# Nanobody edits against a bacterial DUF302 domain-containing protein

An arginine stands on a helical stretch of the target, with two glutamates a turn before it and an aspartate a turn after. The target is a bacterial DUF302 domain-containing protein, and the binder is a nanobody. All structures and binding changes here are a computer model's predictions, not observations.

Target sequence: MRYGRTITLDGPFEHVQRDVRQALADQGFGVLTEIDVQATLKAKLDQDIEPYLILGACNPPLAHRALGVDRSVGLLLPCNVVVRGDGDRVIVEVIDPDTMVTLTGLDAMAPVAEEAGRRLDAALGSLVGPRHGAREK

Starting nanobody: QVQLVESGGGLVQSGDSLRLSCTASGRTFGIKYRGWYRQAPGKRRELVADISSRGYPLYADSVKGRFTISRDNTKDTVYLQMNSLKPEDTAVYYCNALDRSNFRNYWGKGTQVTVSS

Structure prediction before any mutation:
């Protein structure tokens, strides 16, 4: 997809979502907000969906720099990370921080977006491989 | 498959400089980041520096101002210039590449850097 990155991981949903939070923390992103969409849709509409979490991940130095470029960038913050069930697998998706550049039209945002993307890509890379059920053959 | 080969490690004295090289071969399509991690005995592997395909570097705070990462695209080689080395820089240094299309990490075998006081 054009506005994010997607990986698919093996393992129980609760285990994977905790590993996602740790991978983000290792890259300097704390989870400042979260939305349990499954619970919300059940409570509000009596609709059953898969486990679906939206995590608002924030790296404070990067957020501070982004606000220094454009105070309105808060409309695009924090960096959303989606963790959702898919049968016996888990899908993890991360916003592409280059959206901050394309949506604001500000070249000065590019260094912040590049570092955010690098750190988020590293977080996803740390989840792919032996940690989540991948075994060497 | 991407293969990474490091060179340039060694034993030096505090205050000396070293330059590490990492040459990539194989299918490099999709490689977005090339960089260096290090691991000292009893510690976990940590990022030292990396550089994106667009040339944007990132440095660990502990090496900022002392280390410089660069790349030569004509040789598929990434360099780490390490100045003002300290005993705390002693570690095995691993070259790394991250493929953004599948988020696989590729690692070199590592090269030892030892900084004596």

Numbering is sequential along each chain, with no antibody scheme. Initially, the binder's CDR1 and CDR2 loops meet the target's Arg118 and nearby acidic residues, while CDR3 lies over the helix around Asp121 and reaches strand residues Arg5 and Ile7.

Each mutant is compared with the parent sequence, the best design so far. Edits are carried forward only when they bring a predicted gain.

## 1. Y33F+L58F

What happens when the binder takes phenylalanine in both CDR1 and CDR2?

Result: A large predicted loss, with no reliable pose. In the parent sequence, Tyr33 packs against the target's Arg118 and Asp121 and hydrogen-bonds to Asp121, while Leu58 lies against Glu115 and Arg118. Losing the hydroxyl or adding bulk at 58 could each be responsible.

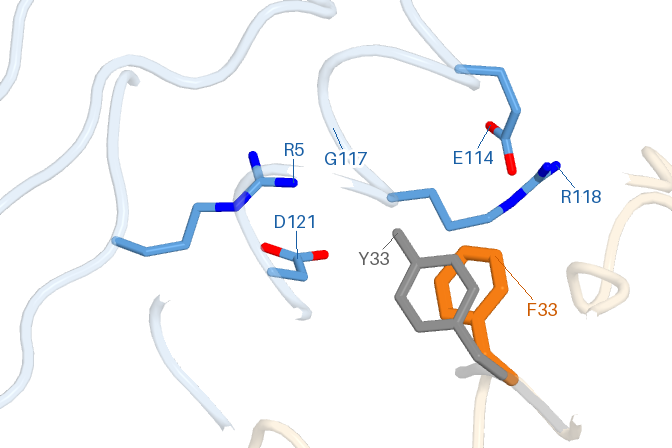
Y33F overlaid on the parent pose near Arg118 and Asp121, with the old side chain gray, the new one orange and target residues blue. Only one of the repeated predictions is pictured each time, with dashes for its possible hydrogen bonds; the text follows the consensus of the predictions, so the two can differ.

## 2. R54N

What follows from replacing a CDR2 arginine with neutral asparagine?

Result: The edit is predicted to be helpful and is kept. The binder's Arg54 only grazes the target's Asp98 and Glu114, and Asn54 makes no lasting contact. The backbone hydrogen bond from the binder's Tyr56 to the target's Arg118 also disappears. These contacts do not explain the gain.

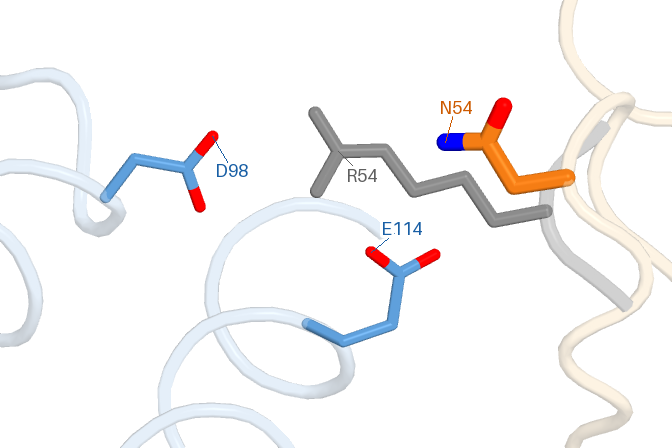
R54N beside the target's Asp98 and Glu114.

## 3. R100T+F103Y

How does CDR3 fare with one charge fewer and two new hydroxyls?

Result: A predicted gain, so both edits join the parent sequence. The binder's Arg100 forms a salt bridge with the target's Asp121 but sits near the like-charged Arg5. Thr100 still packs on Asp121, without either charge interaction.

The binder's Tyr103 keeps phenylalanine's contacts with the target's Ile7, Asp121 and Leu124, trades Arg5 for Gly125, and adds a hydrogen bond to Asp121. That bond or reduced repulsion may help, although the binder's Lys32 now approaches Arg5. Neither edit can be credited separately.

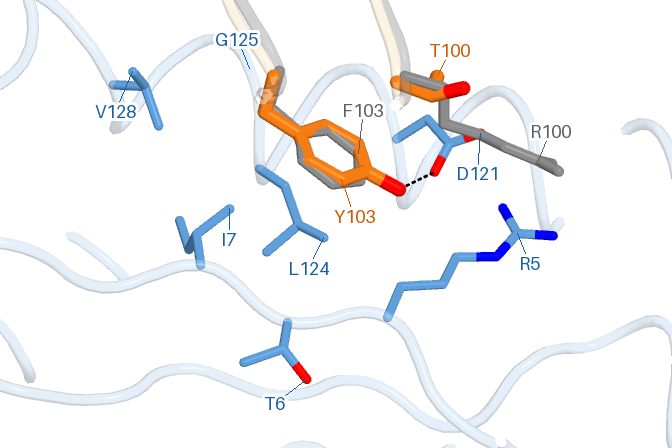
F103Y+R100T with the target's Arg5, Ile7, Asp121, Leu124 and Gly125.

## 4. K32R

Does it matter which basic residue occupies this CDR1 position?

Result: The swap is predicted to be harmless, but with no gain it is not kept. Lysine and arginine both put a positive charge near the target's Arg5, so any repulsion presumably persists.

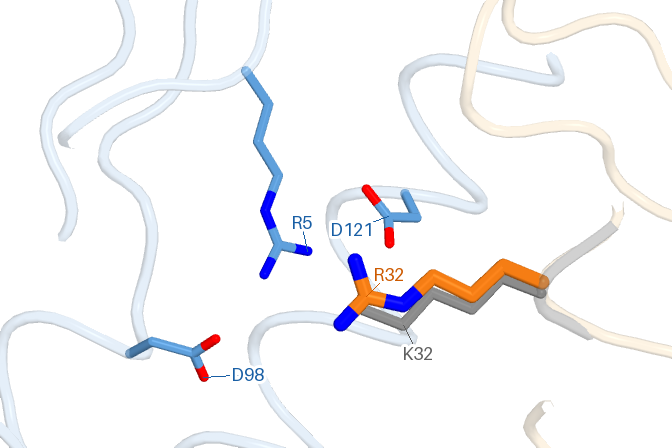
K32R near the target's Arg5 and Asp121.

## 5. Y56E

What does glutamate do in place of a CDR2 tyrosine?

Result: It is predicted to be harmful. The binder's Tyr56 rests on the target's Glu114, whereas Glu56 makes only a backbone hydrogen bond to Arg118. The binder's Asp50 also stops packing on Arg118, and its Leu58 leaves Glu115. An acid probably suits this acidic patch less well than a neutral ring.

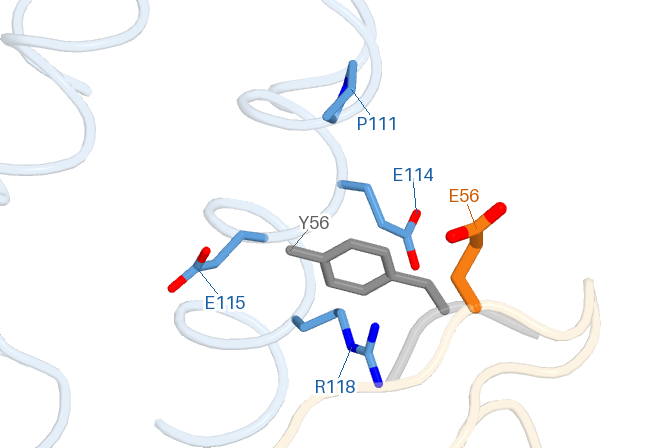
Y56E with the target's Glu114, Glu115 and Arg118.

## 6. Y103N

What is the effect of exchanging a CDR3 ring for a small amide?

Result: The predicted loss is large, and the mutant finds no dependable placement. The binder's Tyr103 spans the target's Ile7, Leu124 and Gly125 while hydrogen-bonding to Asp121. Asparagine can form hydrogen bonds, but is probably too short and polar to cover that surface.

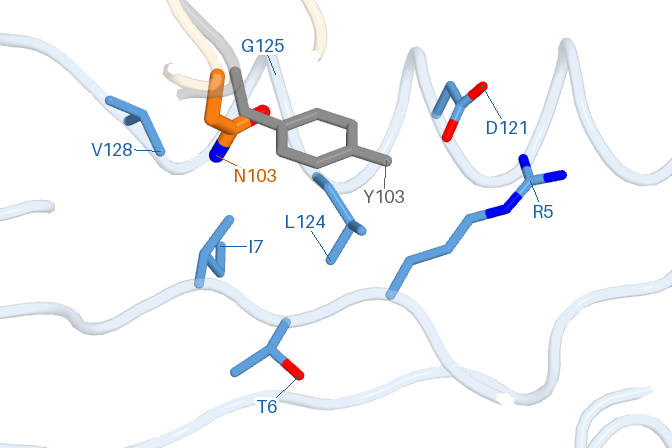
Y103N overlaid on the parent pose by the target's Ile7, Asp121 and Leu124.

## 7. L58P

How does the binder respond to proline at the end of CDR2?

Result: The edit is predicted to be very harmful. The binder's Leu58 touches the target's Glu115, Arg118 and Arg119, while Pro58 reaches only Arg118. Proline also lacks a backbone NH and restricts the chain. Directly after the binder's Pro57, that may matter more than the missing contacts.

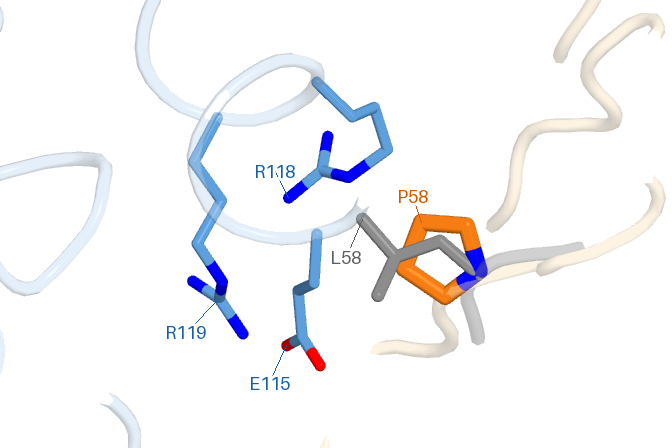
L58P against the target's Glu115, Arg118 and Arg119.

## 8. D50E+Y103R

What comes of a longer acid in CDR2 together with an arginine in CDR3?

Result: A large predicted loss, leaving the binding pose uncertain. The binder's Asp50 packs against the target's Arg118 and forms a salt bridge with it, and an extra methylene could misplace that charge. Arg103 would replace the ring over the target's hydrophobic Ile7 and Leu124 with a charged group. Either edit could be the cause.

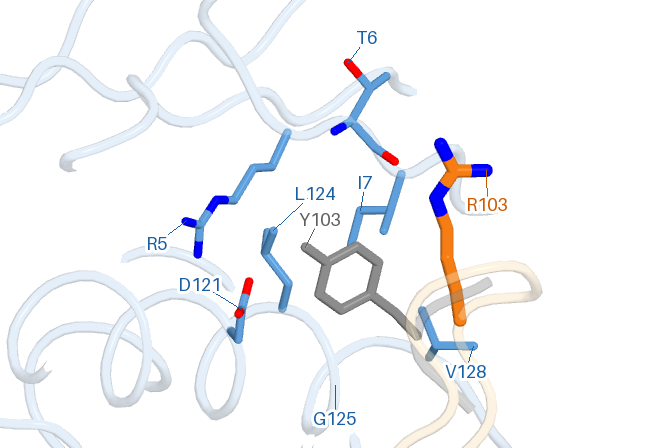
Y103R overlaid on the parent pose near the target's Arg5, Ile7, Asp121 and Leu124.

## 9. Y33Q+Y103G

What if a CDR1 tyrosine becomes glutamine and a CDR3 tyrosine becomes glycine?

Result: The pair is predicted to be severely harmful, and no convincing complex emerges. Both binder tyrosines hydrogen-bond to the target's Asp121 and provide broad packing surfaces. Glutamine has no ring and glycine no side chain, so much of that support probably goes, though each edit's share is unknown.

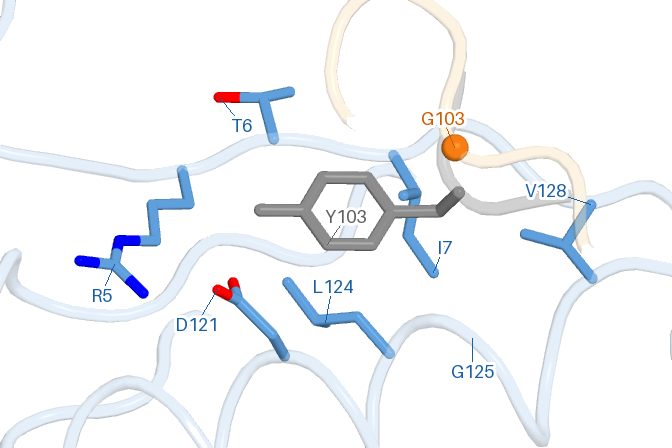
Y103G overlaid on the parent pose by the target's Ile7, Asp121 and Leu124.

## 10. Y103L

How does leucine compare with tyrosine in CDR3?

Result: Leucine brings a large predicted loss and no trustworthy pose. It could in principle suit the target's Ile7 and Leu124, but it lacks tyrosine's reach, flat face and bond to Asp121. Since the starting phenylalanine does dock, the ring seems to matter beyond being hydrophobic.

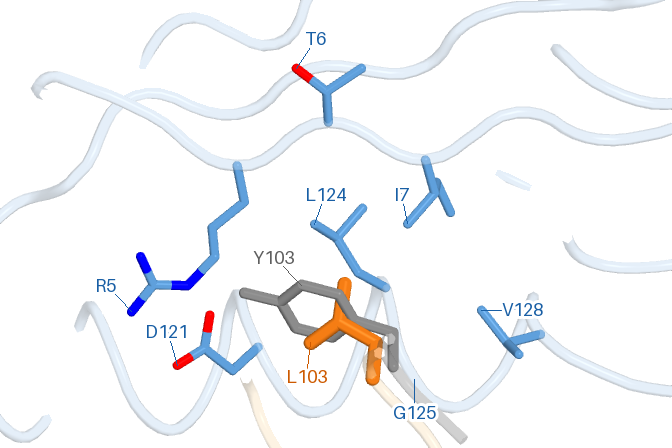
Y103L with the target's Ile7, Asp121, Leu124 and Gly125.

## 11. Y56F

What changes when this CDR2 tyrosine gives up its hydroxyl?

Result: Predicted binding is essentially unchanged, and the parent sequence stays. The binder's Phe56 only brushes the target's Glu114, where tyrosine packs against it. Both the hydroxyl and close packing seem dispensable, which suggests that the charge of Y56E contributes to its loss.

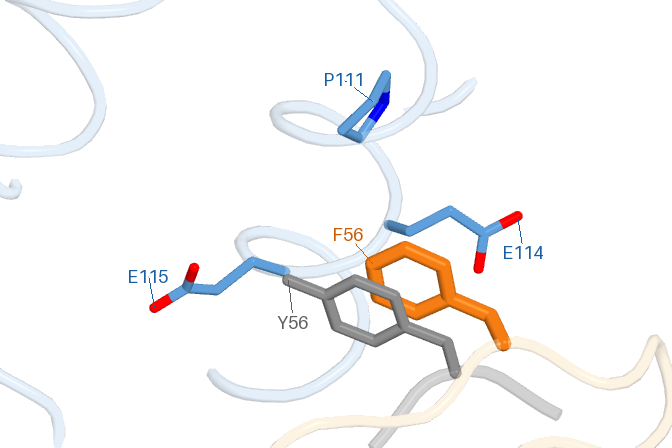
Y56F beside the target's Pro111, Glu114 and Glu115.

## 12. Y33E+D50W

What happens when CDR1 trades a ring for an acid and CDR2 does the reverse?

Result: A heavy predicted loss follows, with no settled pose. The binder's Glu33 would put a negative charge where tyrosine hydrogen-bonds to the target's Asp121. Its Trp50 cannot reproduce aspartate's salt bridge to the target's Arg118 and may crowd it. The two effects cannot be separated.

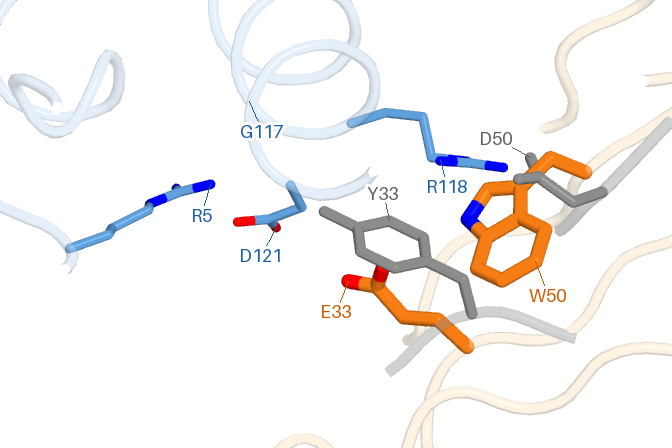
Y33E+D50W overlaid on the parent pose around the target's Arg118 and Asp121.

## 13. L58A+N102T

How do alanine in CDR2 and threonine in CDR3 fare together?

Result: They give a predicted gain and are both carried forward. The binder's Ala58 keeps only Arg118 of leucine's three target partners, and Thr102, like asparagine, just skims the target's Val128. Elsewhere, the binder's Lys32 gains a salt bridge to Asp121 and its Tyr56 regains the backbone bond to Arg118, while its Asp50 packs less against that arginine.

A small shift in fit may explain the gain, but neither edit is isolated. Because Ala58 sheds the same contacts as Pro58, proline's loss more likely reflects its backbone constraints.

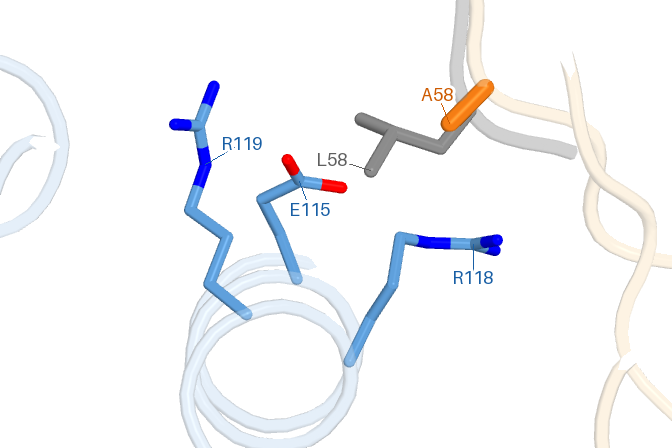
L58A against the target's Glu115, Arg118 and Arg119.

## 14. P57I

What does isoleucine do in place of the CDR2 proline?

Result: Isoleucine is predicted to be helpful and enters the parent sequence. The binder's Pro57 has only slight contact with the target's Arg118, and Ile57 has no persistent target partner. The neighboring Tyr56 loses its backbone bond to Arg118. The contacts offer no explanation, though a less constrained loop might settle better.

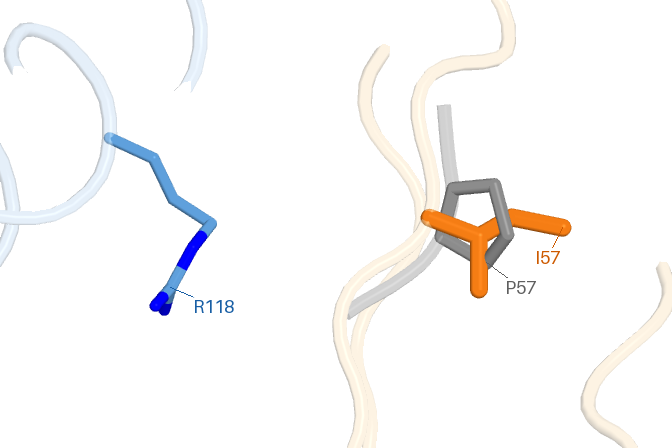
P57I near the target's Arg118.

## 15. Y103E+R104Q

What follows when adjacent CDR3 residues become glutamate and glutamine?

Result: The mutant suffers a large predicted loss and cannot be placed with confidence. The binder's Tyr103, which by now also reaches the target's Val128, gives way to an acid facing hydrophobic residues and Asp121. Its Arg104 has no regular target contact, so Y103E is the likelier cause, though this is unproven.

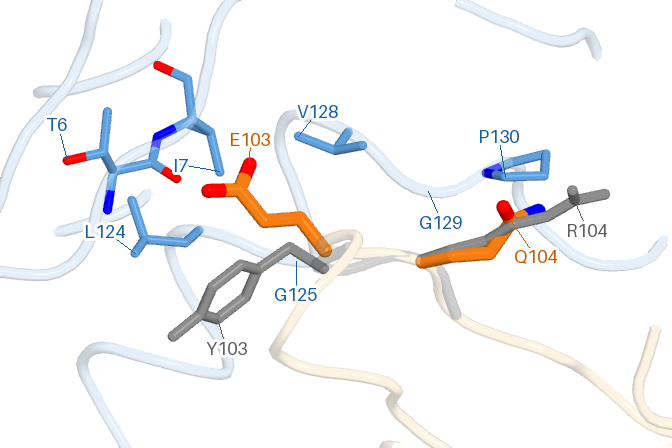
Y103E+R104Q overlaid on the parent pose near the target's Ile7, Leu124 and Val128.

## 16. S52Y

What is the effect of enlarging a CDR2 serine to tyrosine?

Result: The edit is predicted to be strongly harmful, with no credible docking arrangement. The binder's Ser52 hydrogen-bonds to the target's Glu114 in the starting design but only grazes it in the parent sequence. With so little contact to lose, the likely problem is a lack of room for the ring.

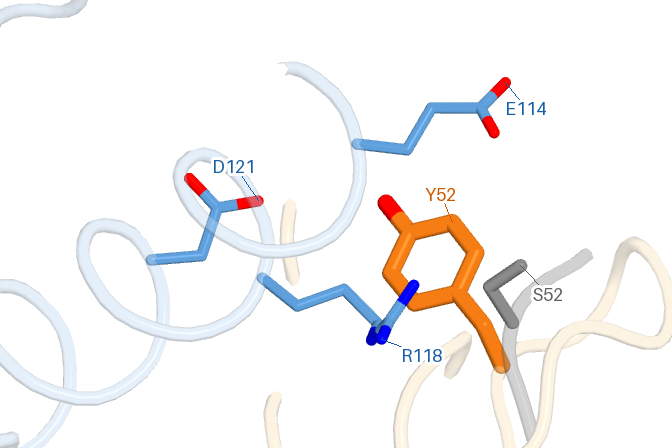
S52Y overlooking the target's Glu114, Arg118 and Asp121.

## 17. L98I

What happens when a CDR3 leucine becomes its isomer?

Result: The predicted loss is large, and the pose becomes unreliable. The binder's Leu98 packs against the target's Asp121. Isoleucine is the same size but branches nearer the backbone, which may disturb that fit or the shape of the loop.

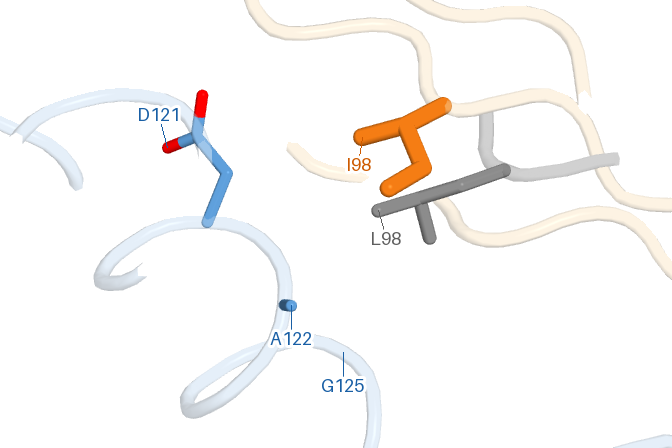
L98I by the target's Asp121, Ala122 and Gly125.

## 18. Y56G+N105S

How does the binder fare with smaller residues in both CDR2 and CDR3?

Result: Together they cause a large predicted loss. The binder's Gly56 gives up packing on the target's Glu114 and makes a backbone hydrogen bond to Arg118. Its Ser105 hardly reaches the target's Gly125, whose backbone Asn105 hydrogen-bonds to. A looser CDR2, the missing bond or both could be responsible.

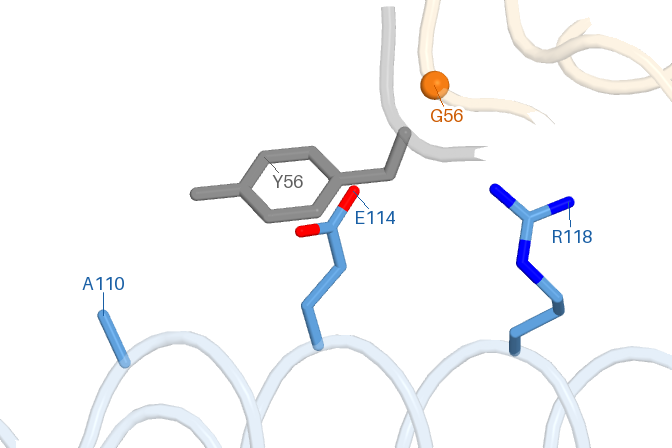
Y56G with the target's Ala110, Glu114 and Arg118.

## The best design

Mutant 14 is the best overall. It carries R54N+P57I+L58A+R100T+N102T+F103Y and shows a large predicted gain over the start, with a confidently modelled interface.

Final sequence: QVQLVESGGGLVQSGDSLRLSCTASGRTFGIKYRGWYRQAPGKRRELVADISSNGYIAYADSVKGRFTISRDNTKDTVYLQMNSLKPEDTAVYYCNALDTSTYRNYWGKGTQVTVSS

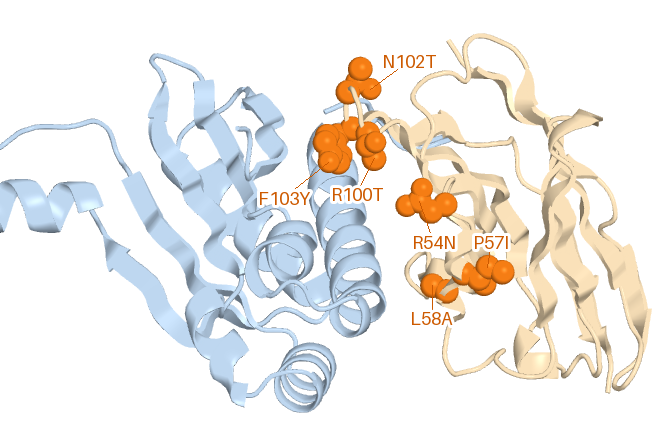
The final complex, with the target pale blue, the binder pale orange and side chains that differ from the start as orange spheres.

## What this target wants

The predictions favor a binder built around the target's Asp121 and Arg118. The binder's Tyr33 and Tyr103 hydrogen-bond to Asp121, Leu98 and Thr100 pack against it, and Lys32 pairs with its charge despite the nearby target Arg5. The best-supported requirement is an aromatic ring at binder position 103, covering the target's Ile7, Leu124, Gly125 and Val128.

The binder's Asp50 supplies the salt bridge to Arg118, and its Asn105 bonds to the backbone of Gly125. Both look worth keeping, as does Tyr33, although all three are changed only in paired edits. A salt bridge from framework Arg44 to the target's Asp26 remains untested.

In CDR2, the predictions favor a small residue at 52, asparagine over arginine at 54, a neutral ring at 56 and isoleucine over proline at 57, with alanine acceptable at 58. They argue against bulk at 52, an acid at 56, proline at 58, isoleucine at 98 and non-aromatic residues at 103.